User: What chemical problem does this site on the bacterial protein FlgN pose for a nanobody?

Target: MENLITVLGGICDEYDNLLELSTKKKPAIISGNLEELSKITDEEQIVASRINHLDNKRREVIQDIANVVNRDVEDLILTNIIQMLEPRPAEQQKLAKVHDKLKAVVHQVRQVNEQNRDLILNALEMIEFDINMFQAMKAAPETANYNKGAYSAGSAIGVSRNGFDAKQ

Starting nanobody: QVQLVETGGGLVQAGGSLRLSCATSGFIDPLDLLGWYRQAPGKERELVASILSENLTQYADSVKGRFTISRDNAKNTISLEMNSLKPDDTAVYYCNIKKLFEGVPKNWGQGTQVTVSS

Expert: The site is mostly helical and mixes leucines and isoleucines with charged and polar side chains, so a binder must cover greasy surface without stranding polar groups away from water. All structures and binding outcomes here are predictions, with no experimental measurements behind them. Numbering runs sequentially along each chain, not by an antibody scheme.

User: Is P30→A + L31→N a gain-of-affinity change?

Expert: No, it reduces predicted affinity. In CDR1, P30 has no lasting contact, but L31 rests on target R117 and L121. Losing that nonpolar contact may hurt, though the mutant cannot be placed reliably and the edits cannot be separated.

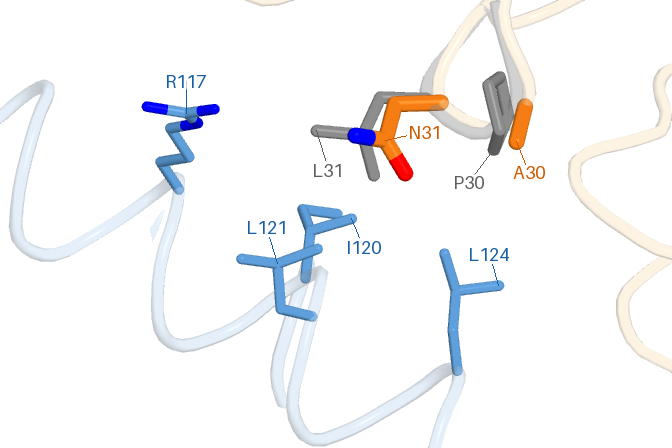
P30→A + L31→N near target R117, I120, L121 and L124, with old side chains gray, new ones orange and target residues blue. In every panel, a dashed line is a polar contact in that particular model; the text follows the consensus of the predictions, so the two can differ.

User: Can G103→F be regarded as beneficial for engaging the target?

Expert: Yes, it is predicted to be highly beneficial, and becomes the best design so far. The CDR3 glycine makes no stable contact, whereas phenylalanine lies against target L18, E44, V109 and N113. The ring probably buries surface that glycine leaves uncovered.

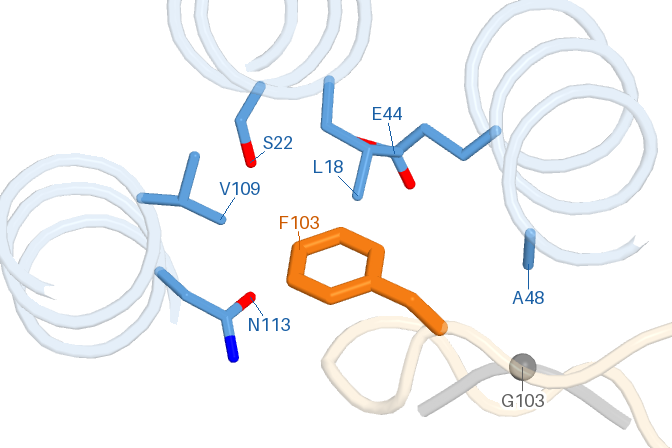
G103→F with target L18, S22, E44, A48, V109 and N113.

User: With F103 kept, is the F101→E mutant going to bind worse?

Expert: Yes, far worse in the prediction. F101 in CDR3 nestles against target N113, N116, R117 and I120. With glutamate, the nanobody docks differently, putting E101 by target L78 and H99. A carboxylate seems a poor substitute for the ring's packing.

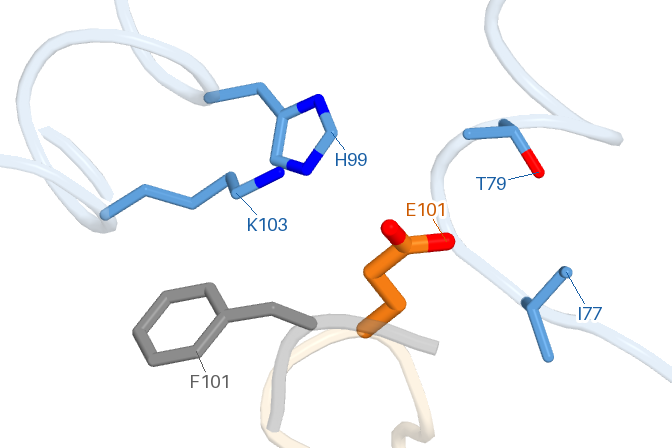
F101→E, with the old binder overlaid on the new pose, near target I77, T79, H99 and K103.

User: Tell me what Q58→M + L100→Y does to affinity.

Expert: It lowers predicted affinity sharply. In CDR2, methionine gives up glutamine's hydrogen bond to the backbone of target E35. In CDR3, L100 touches target L37 and T41 and bonds to K25 through its backbone; tyrosine leans on target K25, L37 and I120, with the backbone bond going to N113 instead. The bulkier ring may displace the loop, but either edit could contribute.

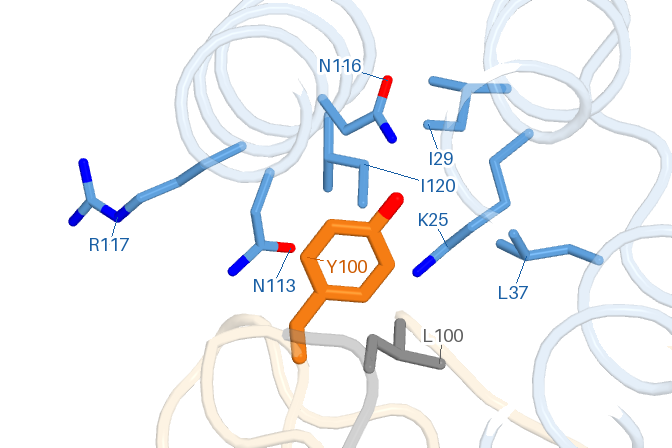
L100→Y with target K25, I29, L37, N113, N116, R117 and I120.

User: Does L31→D + L52→I + N55→F + K99→R strengthen binding?

Expert: No, modelled binding gets weaker, and the nanobody sits differently. Its position 31 leaves target R117, I120 and L121 for V106 and a salt bridge with R110. Position 52 leaves target L34 and I120 and only grazes Y15, while 55 moves from target I131 to V109 and N113. Position 99 has little contact either way. The new salt bridge apparently cannot repay the lost hydrophobic contacts.

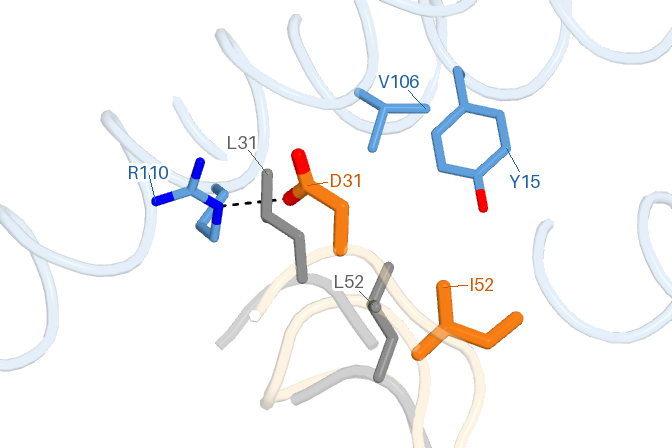
L31→D + L52→I, with the old binder overlaid on the new pose, near target Y15, V106 and R110.

User: Is D29→Y + L100→Q a gain-of-affinity change?

Expert: No, predicted affinity falls steeply, and no reliable docking emerges. Beforehand, binder D29 only brushes target R117, while L100 covers target L37 and T41. A polar amide may suit that patch poorly, though neither edit is isolated.

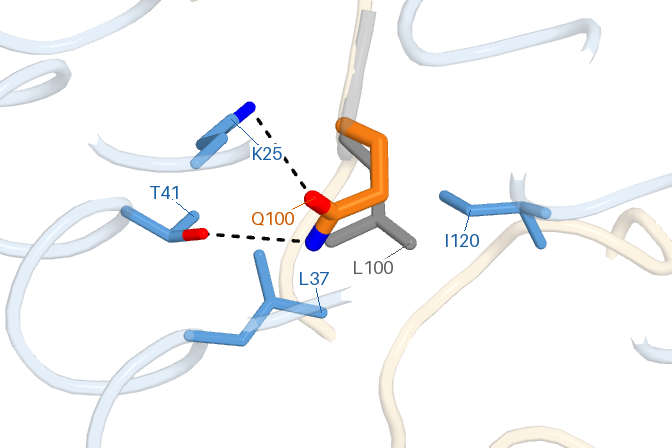
L100→Q with target K25, L37, T41 and I120.

User: Can S53→G + K98→H be regarded as beneficial?

Expert: Yes, it is computed to be beneficial, and both edits join the best design so far. Binder position 53 skims target L124 either way. At 98, histidine trades lysine's salt bridge with target D42 for a hydrogen bond, still engaging S38 and T41. Binder L47, S50 and L56 gain packing, so glycine may let CDR2 settle, but the credit cannot be assigned.

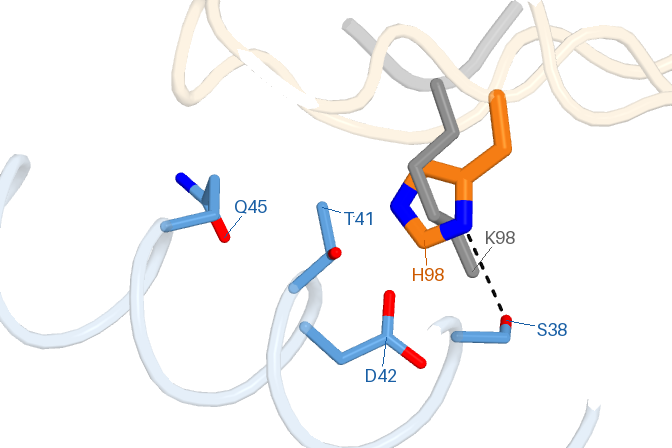
K98→H with target S38, T41, D42 and Q45.

User: Is the F103→H mutant going to bind worse?

Expert: Yes, it is expected to bind worse. In this comparison both rings meet target L18, E44 and A48, but binder H98 loses its hydrogen bond to target S38, and L100 its contact with target T41. The smaller, more polar ring is probably less favorable to bury.

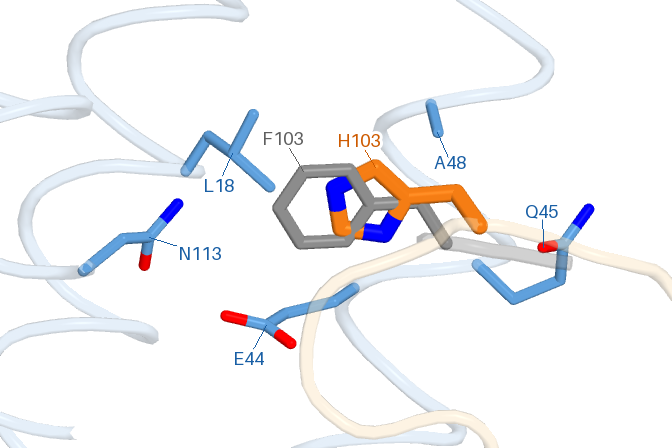
F103→H with target L18, E44, Q45, A48 and N113.

User: Tell me what S50→M + N55→V + H98→K + K106→S does to affinity.

Expert: It raises predicted affinity, so all four edits enter the best design so far. In CDR2, M50 reaches target E35 as well as L34, and V55 reaches target I127 as well as I131. In CDR3, K98 regains its salt bridge with target D42, while S106 gives one up. Wider nonpolar coverage is a plausible cause, though no edit is tested alone.

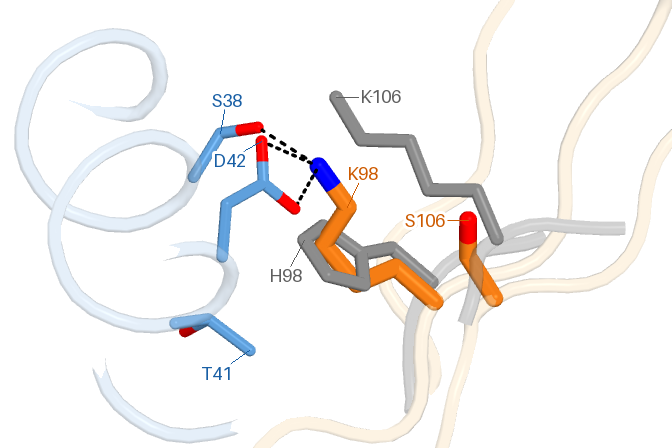
H98→K + K106→S with target S38, T41 and D42.

User: Does L52→F + F101→Y strengthen binding?

Expert: No, predicted binding gets weaker. Binder F52 keeps leucine's contacts with target L34 and I120 and adds A123, L124 and I127. However, Y101 stops packing against target N113 and N116, and binder L31 leaves target R117. The extra CDR2 contact may not offset a poorer CDR3 fit.

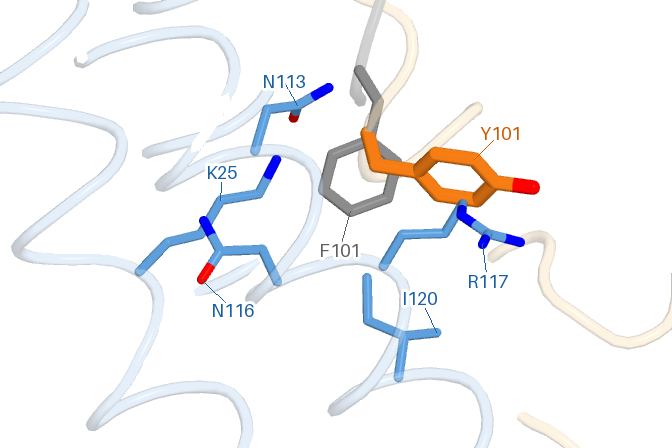
F101→Y with target K25, N113, N116, R117 and I120.

User: Is T57→Y + F101→D a gain-of-affinity change?

Expert: No, it reduces computed affinity. Binder position 57 hardly reaches target L34 with either residue. D101 forms a salt bridge with target R117 but abandons the ring's packing against N113, N116 and I120, suggesting that coverage matters more here than charge pairing.

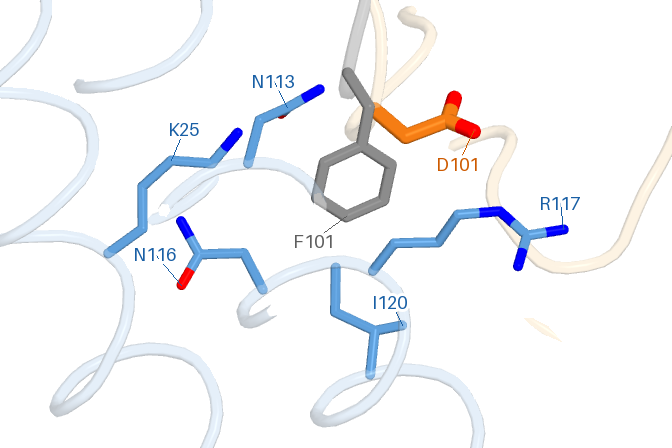
F101→D with target K25, N113, N116, R117 and I120.

User: Can M50→N + Q58→E be regarded as beneficial?

Expert: No, it is predicted to be about neutral, and is not kept. Binder N50 retains target L34 but loses E35. Binder Q58 bonds to the backbones of both; E58 keeps only the bond to E35 and packs against it despite their like charges. This edge of the site appears tolerant.

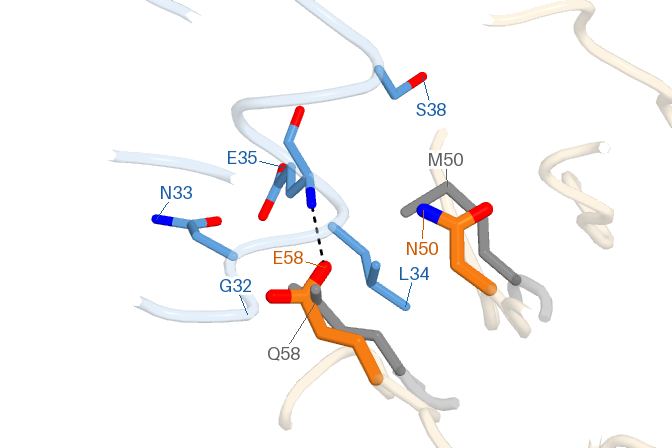
M50→N + Q58→E with target G32, N33, L34, E35 and S38.

User: Is the V104→H mutant going to bind worse?

Expert: Yes, modelled binding is worse. The CDR3 valine only grazes target Q45, while histidine gains a hydrogen bond to it through the binder backbone. These contacts do not explain the loss.

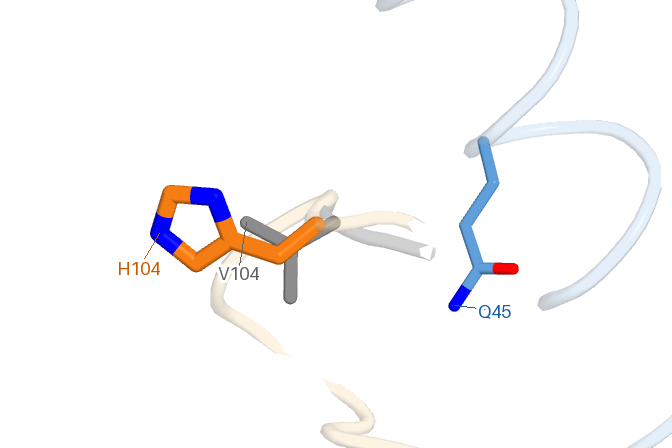
V104→H with target Q45.

User: Tell me what L31→F + V55→L + L100→M + V104→I does to affinity.

Expert: It lowers predicted affinity greatly. Binder positions 31 and 55 keep their partners, M100 adds target I120, and I104 gains a backbone hydrogen bond to target Q45. The contacts offer no explanation, but staying hydrophobic is evidently not enough.

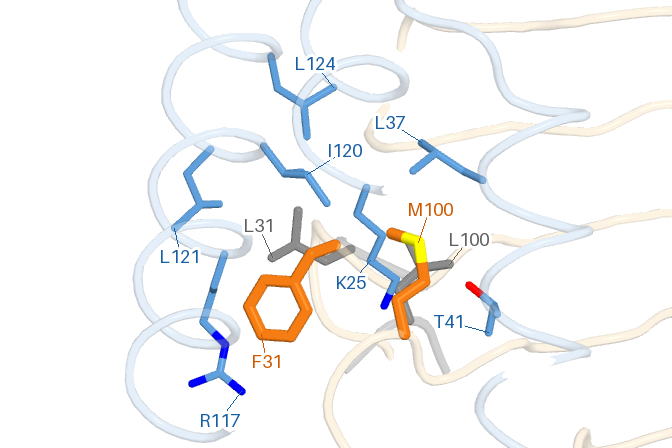
L31→F + L100→M with target K25, L37, T41, R117, I120, L121 and L124.

User: Does F101→Y + F103→Y strengthen binding?

Expert: No, binding is expected to weaken. Y103 keeps the phenylalanine's contacts and adds a hydrogen bond to target S22, but Y101 packs only against target R117, no longer N113, N116 or I120. That loss, or the cost of burying hydroxyls, may outweigh the new bond.

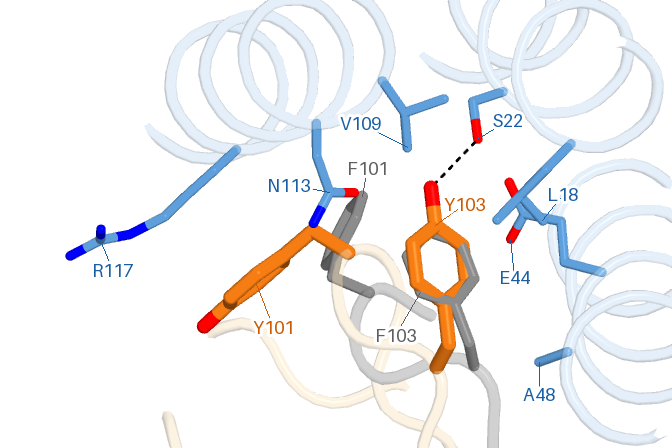
F101→Y + F103→Y with target L18, S22, E44, A48, V109, N113 and R117.

User: Is F103→I a gain-of-affinity substitution?

Expert: No, predicted affinity drops sharply. Phenylalanine spans target L18, E44, V109 and N113, whereas isoleucine reaches only A48. Binder L100 also loses its packing, and F101 its backbone bond to target N113. A shorter, branched side chain seems unable to seat the loop as the ring does.

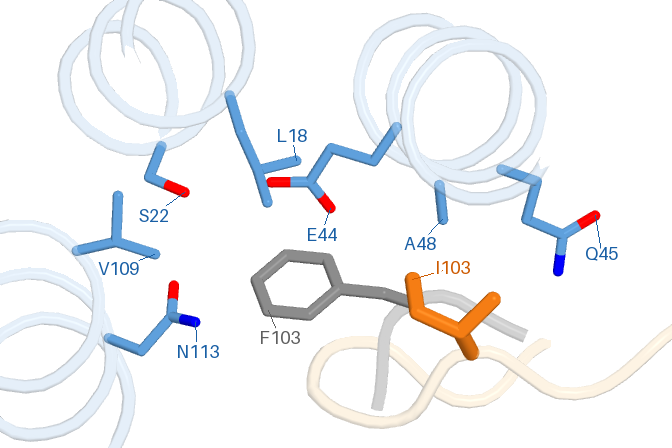
F103→I with target L18, S22, E44, Q45, A48, V109 and N113.

User: Can Q58→N be regarded as beneficial?

Expert: No, it is inconsequential in the prediction, and is not kept. The shorter amide still touches target L34 but loses the hydrogen bonds to the backbones of L34 and E35, which suggests they contribute little.

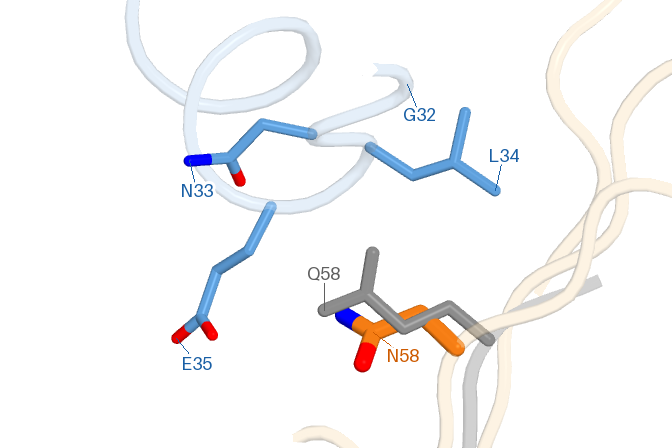
Q58→N with target G32, N33, L34 and E35.

User: Which design ranks highest, and what does this target want from a binder?

Expert: The best carries S50→M + S53→G + N55→V + G103→F + K106→S, with position 98 back at lysine. It is predicted to bind far better than the start, with a confidently modelled interface.

Final nanobody: QVQLVETGGGLVQAGGSLRLSCATSGFIDPLDLLGWYRQAPGKERELVAMILGEVLTQYADSVKGRFTISRDNAKNTISLEMNSLKPDDTAVYYCNIKKLFEFVPSNWGQGTQVTVSS

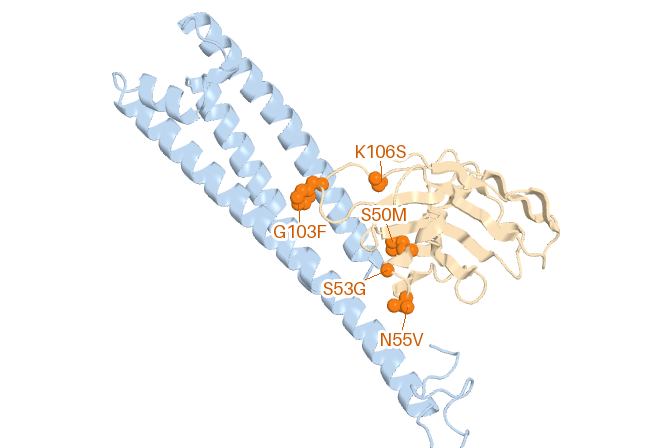
The final complex, with the target pale blue, the binder pale orange and side chains that differ from the start as orange spheres.

The predictions favor two phenylalanines in CDR3. F103, against target L18, E44, V109 and N113, has the clearest support, outranking glycine, histidine and isoleucine in single edits. F101 covers target N113, N116, R117 and I120, and every mutant with an acid or tyrosine there ranks lower.

Around these rings, the favored design places L100 on target L37 and T41, L31 on target R117, I120 and L121, and aliphatic CDR2 side chains over target L34, I127 and I131. Lysine or histidine at 98 supplies a polar partner for target S38 and D42. These preferences are less certain because they come from combined edits. Binder position 58 appears to tolerate other polar residues.

The predictions argue against trading ring packing for a salt bridge or hydrogen bond, and against assuming that more bulk or more contacts will help.